Scientist: How does an antibody grip a surface where greasy side chains lie among charged ones? It has to cover the former without leaving the latter unpaired. The target is a STAS domain-containing protein from Arsenicicoccus: MTVQLTHSVADDERLVLHARGALDIAETPRLAQAIDHIVAAGGRRLALDLTDLEFIDSTAIDAVVPRVRALRQLGGDLVVVASAERIVRPFVVSGTDRVLAIVGSLADADPRTELERARHRRRTGRQPAGPSADRAVRRKAS

The starting Fv, numbered sequentially along each chain, is: VH: QVQLQQSGAELVRPGTSVKISCKASGYTFISNWIGWVKQRPGHGLEWIGDINLKFGVTNYNEKFKGKATLTADTSSSTAYMQLSSLTSEDSAVYFCATLFGPLQYWGQGTTLTVSS VL: DIQMTQSSSSFSVSLGDRTTITCKASEDIIKELAWFQQKPGNAPRLLISGAKNLETGVPSRFSGSGSGKDYTLSITSLQTEDVATYYCQQGFSSPITFGGGTKLEIK

Predicted structure:
């Protein structure tokens, strides 16, 4: 099983890396390279969207942790989006979600997003496209 | 805001066991991890271990394996630490704290006195 | 295990002065360092995470710096409410470890 990686820009200007398929030892270099490319291009606020992922192992998780730390040293962050237990549990068992955030949806990834979407709606009179932002509290910088 | 409420002070005899509770509440919850810390006068702070309130996964400081047992009740968002075969060296203040990177939000502490 | 050393166990410092508290790790901890303040009878309070990131509600007279093995907490214009014991904590490697603490006193 291979991995499909695509990226987009969320409503709050965060860069979103979407993964579908499997992230194992064979596909980990592609994940790592994708994140490193974003960082080299000046990306600082990254969401790794695993909503549609079928499988992840410890090799892929171990590649994400150093990149979270690197982004935080650059004033940014990396947040994982996952809700399926089969995807979340490997992070919990390894203890890595003691240092990286796992949230159930993109709307939960940045409290600032809800405020910015509300401001945008007032300026344009329309609702934001896509999923709602639902955070009201700014997260601490790491 | 996360709040941690610990059970009250304990006075116990050597050789017995004690169970300390730590109830978590709050609306901004970045992590499900609760860490436990021991503090004795003159000995500073020692990390005992941590537990995930949702999944029950534990990590222990090797120094405390066999002494401390961490459990959780997910339905009540409560972590427990049982200390066994108590001696005077176990007399300390014990804290629970949320763990995300550093230990972040701390409970009020539970004083344990082991006295013959 | 990573040992965290705070070389001074106590300082006496005048109100309004600048002071620094140091913390040395036995290994490179890549700025995975936190500073805590603890007053008698209270739980520790997180002041700084990631070596330099000031926590919400912490006065700006507190700052952190350092990299590699060597880290510093600075307090400018010392106030009476700053009398406390200060601990460093590394979060890079299990087990989590703390420095021995530095007690800050007035006079």
């Amino acid at each position: 099983m291979t991995v499909q990686l695509t990226h987009s820009v969320a409503d709050d200007e965060r860069l979103v890396l979407h993964a579908r398929g499997a992230l194992d030892i064979a596909e980990t270099p592609r994940l790592a390279q994708a994140i490193d490319h974003i960082v080299a291009a000046g990306g600082r606020r990254l969401a790794l969207d695993l909503t549609d992922l079928e499988f992840i192992d410890s090799t892929a998780i171990d590649a994400v942790v150093p990149r979270v730390r690197a982004l935080r040293q650059l004033g940014g962050d990396l947040v994982v989006v996952a809700s399926a237990e089969r995807i979340v549990r490997p992070f919990v068992v390894s203890g890595t979600d003691r240092v990286l955030a796992i949230v159930g949806s993109l709307a939960d990834a940045d409290p600032r997003t809800e405020l910015e979407r509300a401001r945008h709606r007032r300026r344009t009179g329309r609702q934001p496209a896509g999923p709602s932002a639902d955070r009201a509290v700014r997260r601490k910088a790491s | 805001q996360v709040q941690l409420q610990q059970s009250g002070a304990e006075l116990v005899r050597p050789g017995t066991s004690v169970k300390i509770s730590c109830k978590a509440s709050g609306y901004t919850f970045i992590s499900n991890w609760i860490g436990w810390v021991k503090q004795r006068p003159g000995h500073g702070l020692e990390w005992i271990g941590d537990i995930n309130l949702k999944f029950g996964v534990t990590n222990y400081n090797e120094k405390f394996k066999g002494k401390a047992t961490l459990t959780a009740d997910t339905s009540s968002s409560t972590a427990y630490m049982q200390l066994s075969s108590l001696t005077s060296e176990d007399s300390a203040v014990y804290f629970c704290a949320t763990l995300f990177g550093p230990l972040q939000y701390w409970g009020q502490g539970t004083t344990l006195t082991v006295s013959s | 295990d990573i040992q965290m050393t705070q070389s001074s166990s106590s300082f006496s410092v005048s109100l309004g002065d600048r002071t620094t508290i140091t913390c040395k790790a036995s290994e490179d901890i890549i700025k995975e360092l936190a500073w805590f303040q603890q007053k008698p009878g209270n739980a520790p309070r997180l002041l700084i995470s990631g070596a330099k990131n000031l926590e919400t509600g912490v006065p700006s007279r507190f700052s952190g710096s350092g990299s590699g093995k060597d880290y510093t907490l600075s307090i400018t214009s010392l106030q009476t409410e700053d009398v406390a014991t200060y601990y460093c904590q590394q979060g890079f490697s299990s087990p989590i470890t703390f420095g021995g603490g530095t007690k800050l006193e007035i006079k």

Colleague: All structures and binding changes here come from computation, not laboratory measurement. Binder residues carry VH or VL; the rest are the target's. Each round is compared with the best design so far, the reference.

Scientist: What about leucine in place of VH Phe100, with aspartate in place of VL Ser94?

Colleague: The phenylalanine rests against Arg98, Val99, Leu100 and Ala101; the serine has no lasting contact. The pair is predicted to improve binding and becomes the reference. The binder shifts, leucine covers Val99 through Ala101, and aspartate forms a salt bridge with Arg98. VH Asn59 also meets Arg98, while VL Phe92 loosens from Arg69. Charge pairing plausibly helps, though neither edit is isolated.

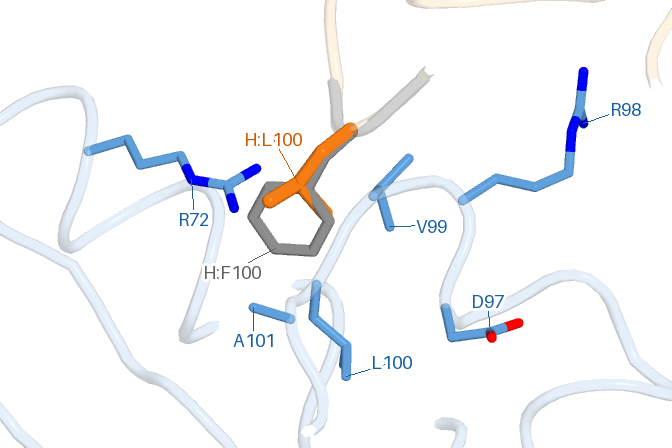
Leucine in place of VH Phe100 near Arg98 through Ala101, with the old side chain overlaid in gray, the new one orange and target residues blue. Each close-up shows one of several predicted models, with close polar atoms joined by dashes; the text goes by what most predictions agree on, which may be fewer bonds.

Scientist: And leucine in place of VL Ile30, which grazes Gln73?

Colleague: That is predicted to be harmless, without benefit, so the reference stays. Despite a shifted pose, leucine also just brushes Gln73, suggesting that branching matters little here.

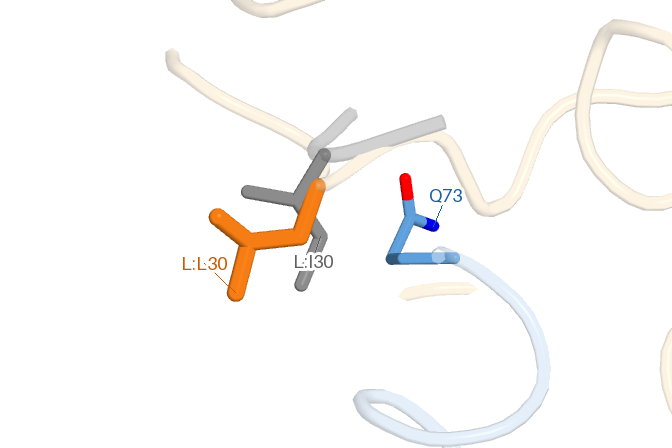
Leucine in place of VL Ile30, beside Gln73.

Scientist: What of threonine in place of VH Ile30, plus valine in place of VH Leu100?

Colleague: The isoleucine lies against Ile102 and Val103, sharing a backbone hydrogen bond with Ile102; the leucine covers Val99 through Ala101. This variant is predicted to bind far worse and is dropped. No reliable pose emerges to show which edit is responsible.

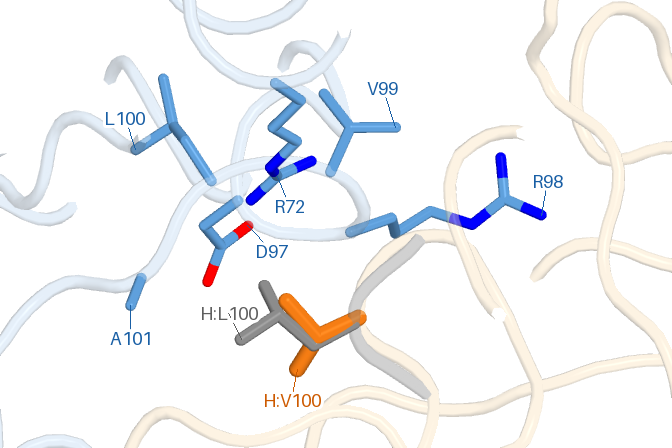
Valine in place of VH Leu100, overlaid on the earlier pose near Val99, Leu100 and Ala101.

Scientist: And valine in place of VH Leu100 alone, against that same patch?

Colleague: It too is strongly disfavored by the calculation, again without a reliable pose, so the reference stays. Valine suffices for the loss, perhaps because its short, beta-branched side chain cannot fill leucine's space. The threonine's effect remains unknown.

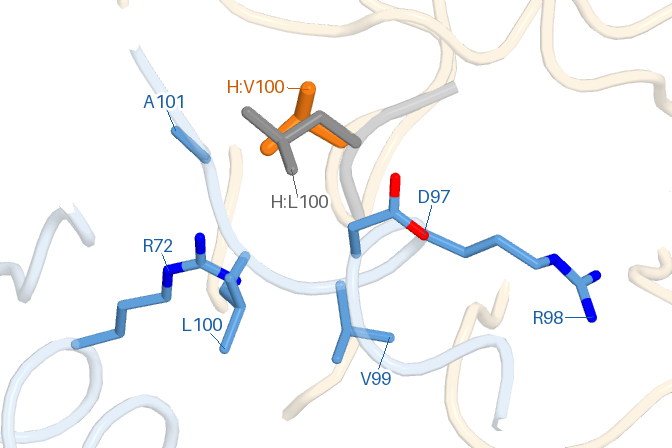
Valine in place of VH Leu100, with Arg72 and Asp97 through Ala101.

Scientist: How about leucine in place of VH Phe29, with tyrosine in place of VL Phe92?

Colleague: The VH ring contacts Ala101, Val103 and Pro111, while the VL ring skims Arg69. Together the edits are predicted to strengthen binding, and both are kept. Leucine lightly touches Ala101 through Val103; tyrosine brushes Arg69, Arg135, Arg138 and Arg139. A hydroxyl may suit those polar surroundings, but such faint contacts hardly explain the gain.

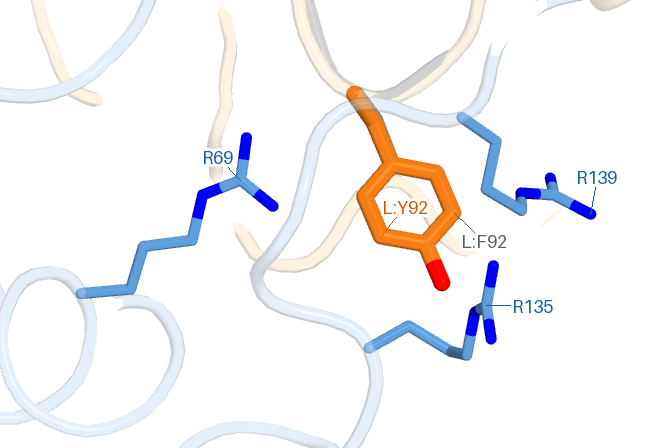
Tyrosine in place of VL Phe92, with the old binder overlaid, near Arg69, Arg135 and Arg139.

Scientist: What follows from aspartate in place of VH Leu29 and tyrosine in place of VH Asn59?

Colleague: The leucine skirts Ala101 through Val103, and the asparagine leans on Arg98. The pair is predicted to impair binding greatly and is discarded. Aspartate finds no stable partner. Tyrosine hydrogen-bonds to the backbone of Val93, Ser94 and Gly95 and touches Arg98, but the binder moves. It loses the VH Ile30 backbone bond, the VH Leu100 contact with target Leu100, and the VL Glu32 salt bridge to Arg69. Those losses may outweigh the new bonds.

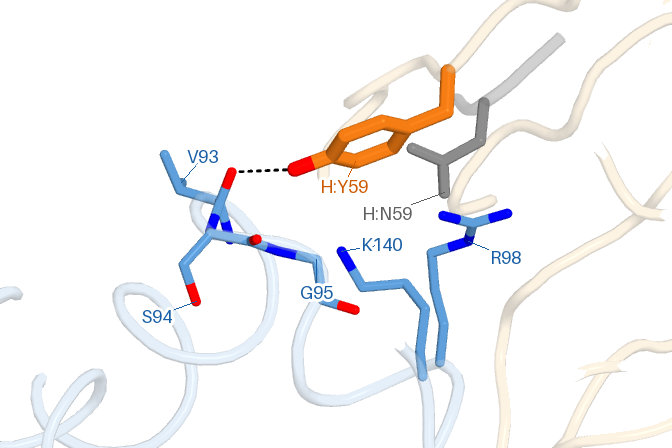
Tyrosine in place of VH Asn59, near Val93, Ser94, Gly95 and Arg98.

Scientist: What about arginine in place of VH Trp33?

Colleague: The tryptophan sits against Val92, Asp97 and Arg98, hydrogen-bonding to Asp97. The edit is predicted to be helpful and joins the reference. Arginine forms a salt bridge with Asp97 and a hydrogen bond to the Val92 backbone. As the pose adjusts, VH Asn52 bonds to Asp97 and VH Asp50 settles against Arg98. Nearby carboxylates probably offset the repulsion between the new arginine and Arg98.

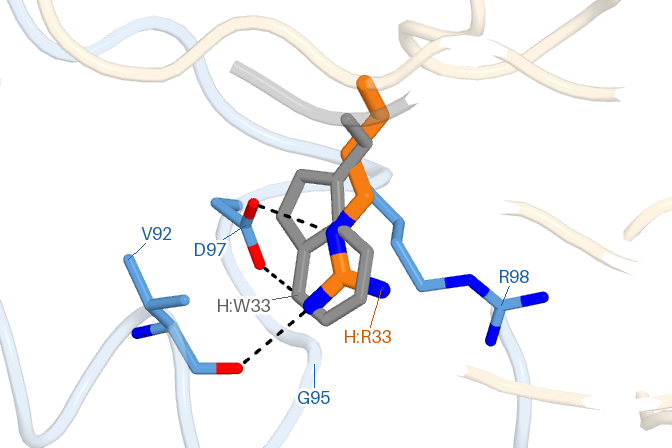
Arginine in place of VH Trp33, near Val92, Asp97 and Arg98.

Scientist: And tyrosine in place of VH Leu100, with proline in place of VL Ser93?

Colleague: The leucine occupies its nonpolar patch; the serine grazes Val137 and Arg138. This combination is predicted to weaken binding and is not kept. Tyrosine retains the patch and hydrogen-bonds to Arg72 and Asp77, but proline makes no lasting contact, and VH Asn59 leaves Arg98. Either the ring's bulk or proline's rigidity could be displacing the binder.

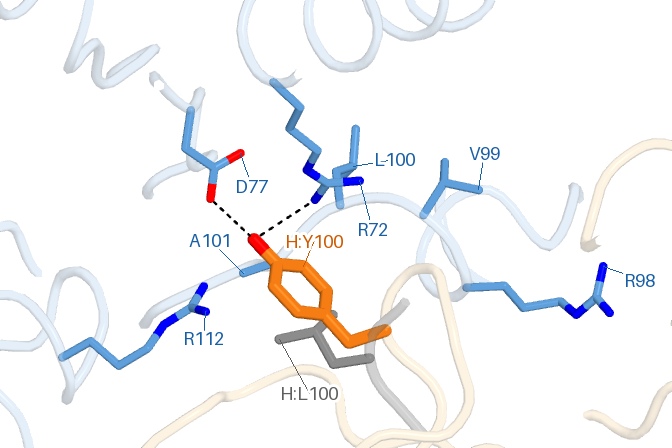
Tyrosine in place of VH Leu100, near Arg72, Asp77 and Val99 through Ala101.

Scientist: What happens with glutamate in place of VH Arg33 and histidine in place of VL Tyr92?

Colleague: The arginine pairs with Asp97; the tyrosine now rests on Val137 and shares a backbone hydrogen bond with Arg138. The edits are predicted to be very harmful, so the reference holds. No dependable pose results. Repulsion between glutamate and Asp97 is a likely cause, although histidine may contribute.

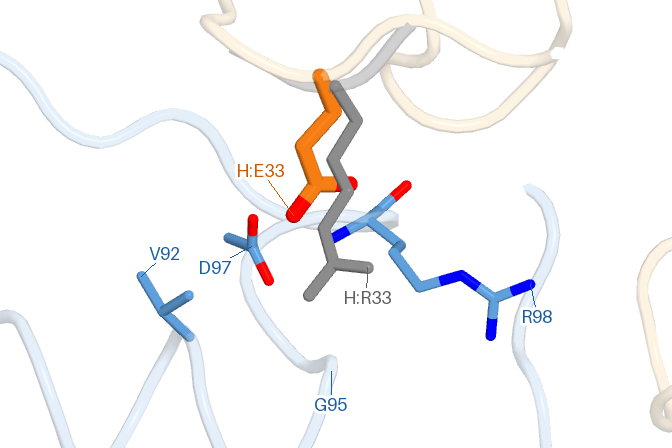
Glutamate in place of VH Arg33, overlaid on the earlier pose near Val92, Asp97 and Arg98.

Scientist: And isoleucine in place of VL Leu54, which has no regular target partner?

Colleague: Predicted binding is essentially unchanged, and the reference stays. Isoleucine finds no partner either, which probably explains the indifference.

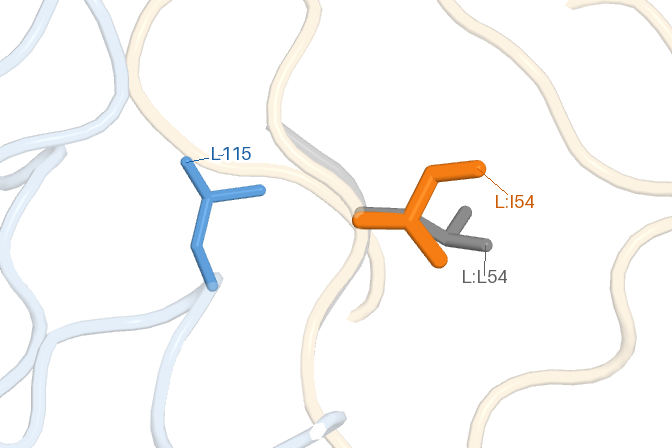
Isoleucine in place of VL Leu54, with Leu115.

Scientist: How does a round with tyrosine in place of VH Ser31 and isoleucine in place of VL Tyr92 fare?

Colleague: The serine hydrogen-bonds to Asp97 and touches Ile102; VL Tyr92 holds Val137 and Arg138. The pair is predicted to be neutral and is not adopted. The new tyrosine spreads over Ser83, Val88, Ile102 and Val103, while isoleucine merely skims Arg69. In the shifted pose, VH Asn32 bonds to the backbone of Asp97, Leu100 and Ile102, but VH Ile30 loses Ile102 and Val103. Gains and losses seem to cancel.

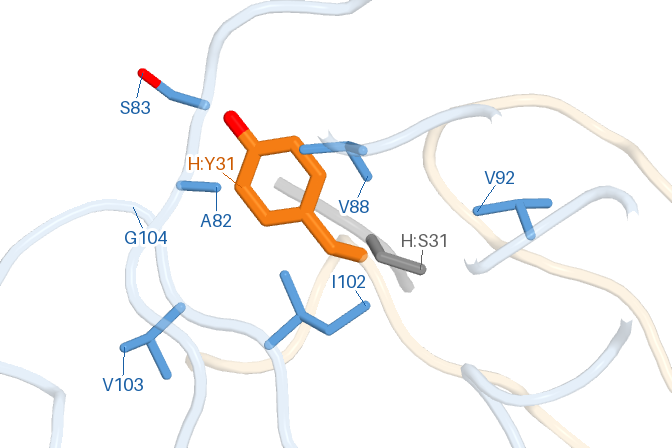
Tyrosine in place of VH Ser31, near Ser83, Val88, Ile102 and Val103.

Scientist: What of glycine in place of VL Ser93, at the fringe of Val137 and Arg138?

Colleague: It is predicted to bind about equally well, so serine remains. Glycine has no persistent contact, and VH Asn59 slips off Arg98 as the pose moves. These contacts apparently contribute little.

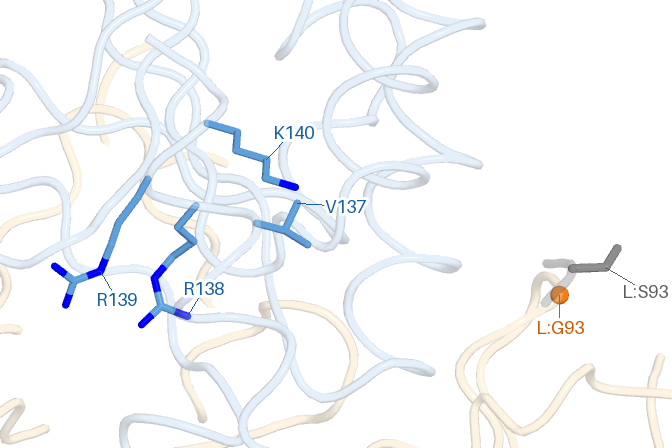
Glycine in place of VL Ser93, beside Val137 through Lys140.

Scientist: And asparagine in place of VH Leu100, with leucine in place of VL Gly50?

Colleague: VH Leu100 covers Val99 through Ala101, and the glycine's backbone hydrogen-bonds to Gln73. The pair is disfavored by the calculation and set aside. Asparagine only brushes the patch, the new leucine meets Arg72, and the binder shifts, bringing VH Thr28 against Asp108. Poorer nonpolar packing or loss of the Gln73 bond could be responsible.

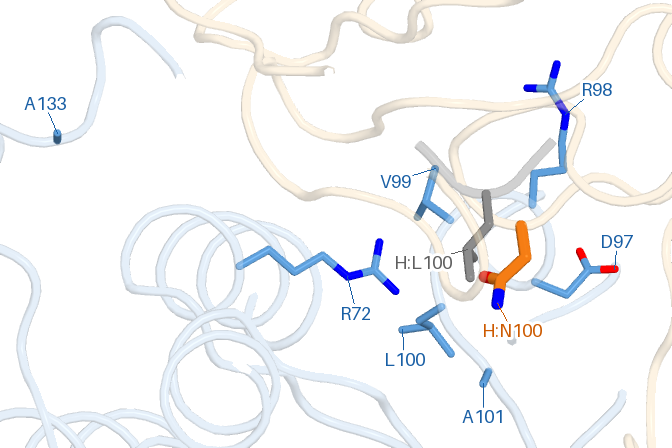
Asparagine in place of VH Leu100, near Arg72 and Asp97 through Ala101.

Scientist: What about serine in place of VH Leu29, with phenylalanine in place of VH Leu100?

Colleague: The first leucine grazes Ala101 through Val103; the second sits on Val99 through Ala101. The variant is predicted to bind worse, leaving the reference intact. Serine just reaches Ile102, and phenylalanine covers the patch plus Arg98. However, VH Ile30 loses Ile102, and VH Asp50 loses its packing against Arg98. Either edit might cause this apparently costly shift.

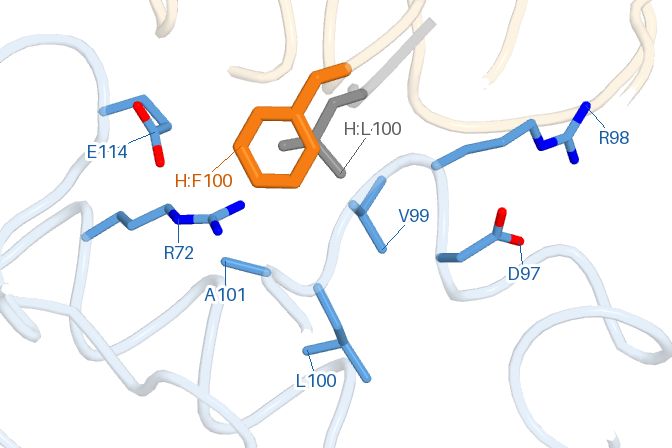
Phenylalanine in place of VH Leu100, near Arg98 through Ala101.

Scientist: Which design comes out best overall?

Colleague: The one combining VH Leu29, VH Arg33, VH Leu100, VL Tyr92 and VL Asp94, which is predicted to bind far better than the start, with a confidently modelled interface: VH: QVQLQQSGAELVRPGTSVKISCKASGYTLISNRIGWVKQRPGHGLEWIGDINLKFGVTNYNEKFKGKATLTADTSSSTAYMQLSSLTSEDSAVYFCATLLGPLQYWGQGTTLTVSS VL: DIQMTQSSSSFSVSLGDRTTITCKASEDIIKELAWFQQKPGNAPRLLISGAKNLETGVPSRFSGSGSGKDYTLSITSLQTEDVATYYCQQGYSDPITFGGGTKLEIK

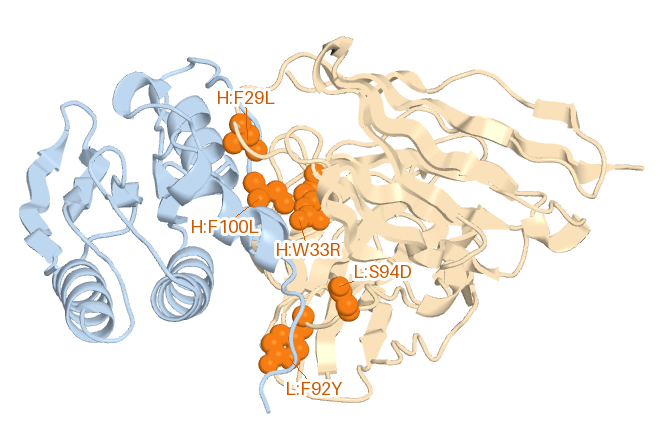
The whole final complex, with the target pale blue, the binder pale orange and side chains that differ from the start as orange spheres.

Scientist: So what does this target want from a binder?

Colleague: The predictions favor matched charges beside well-fitted nonpolar contacts. VH Arg33 supplies a positive charge for Asp97, while VH Asp50 and VL Asp94 offer carboxylates to Arg98. VH Leu100 suits Val99 through Ala101, and VH Phe55 and VH Val57, never varied, cover the helix around Val92. Backbone hydrogen bonds link VH Ile30 to Ile102, VH Gly101 to Arg98, and VL Tyr92 to Arg138.

The predictions argue most clearly against valine at VH 100. Aromatics or asparagine there, and acids at VH 29 or VH 33, also look unfavorable, though only in paired edits. Extra contacts bring no predicted gain in the rounds where VH Ile30 loses its hold on Ile102.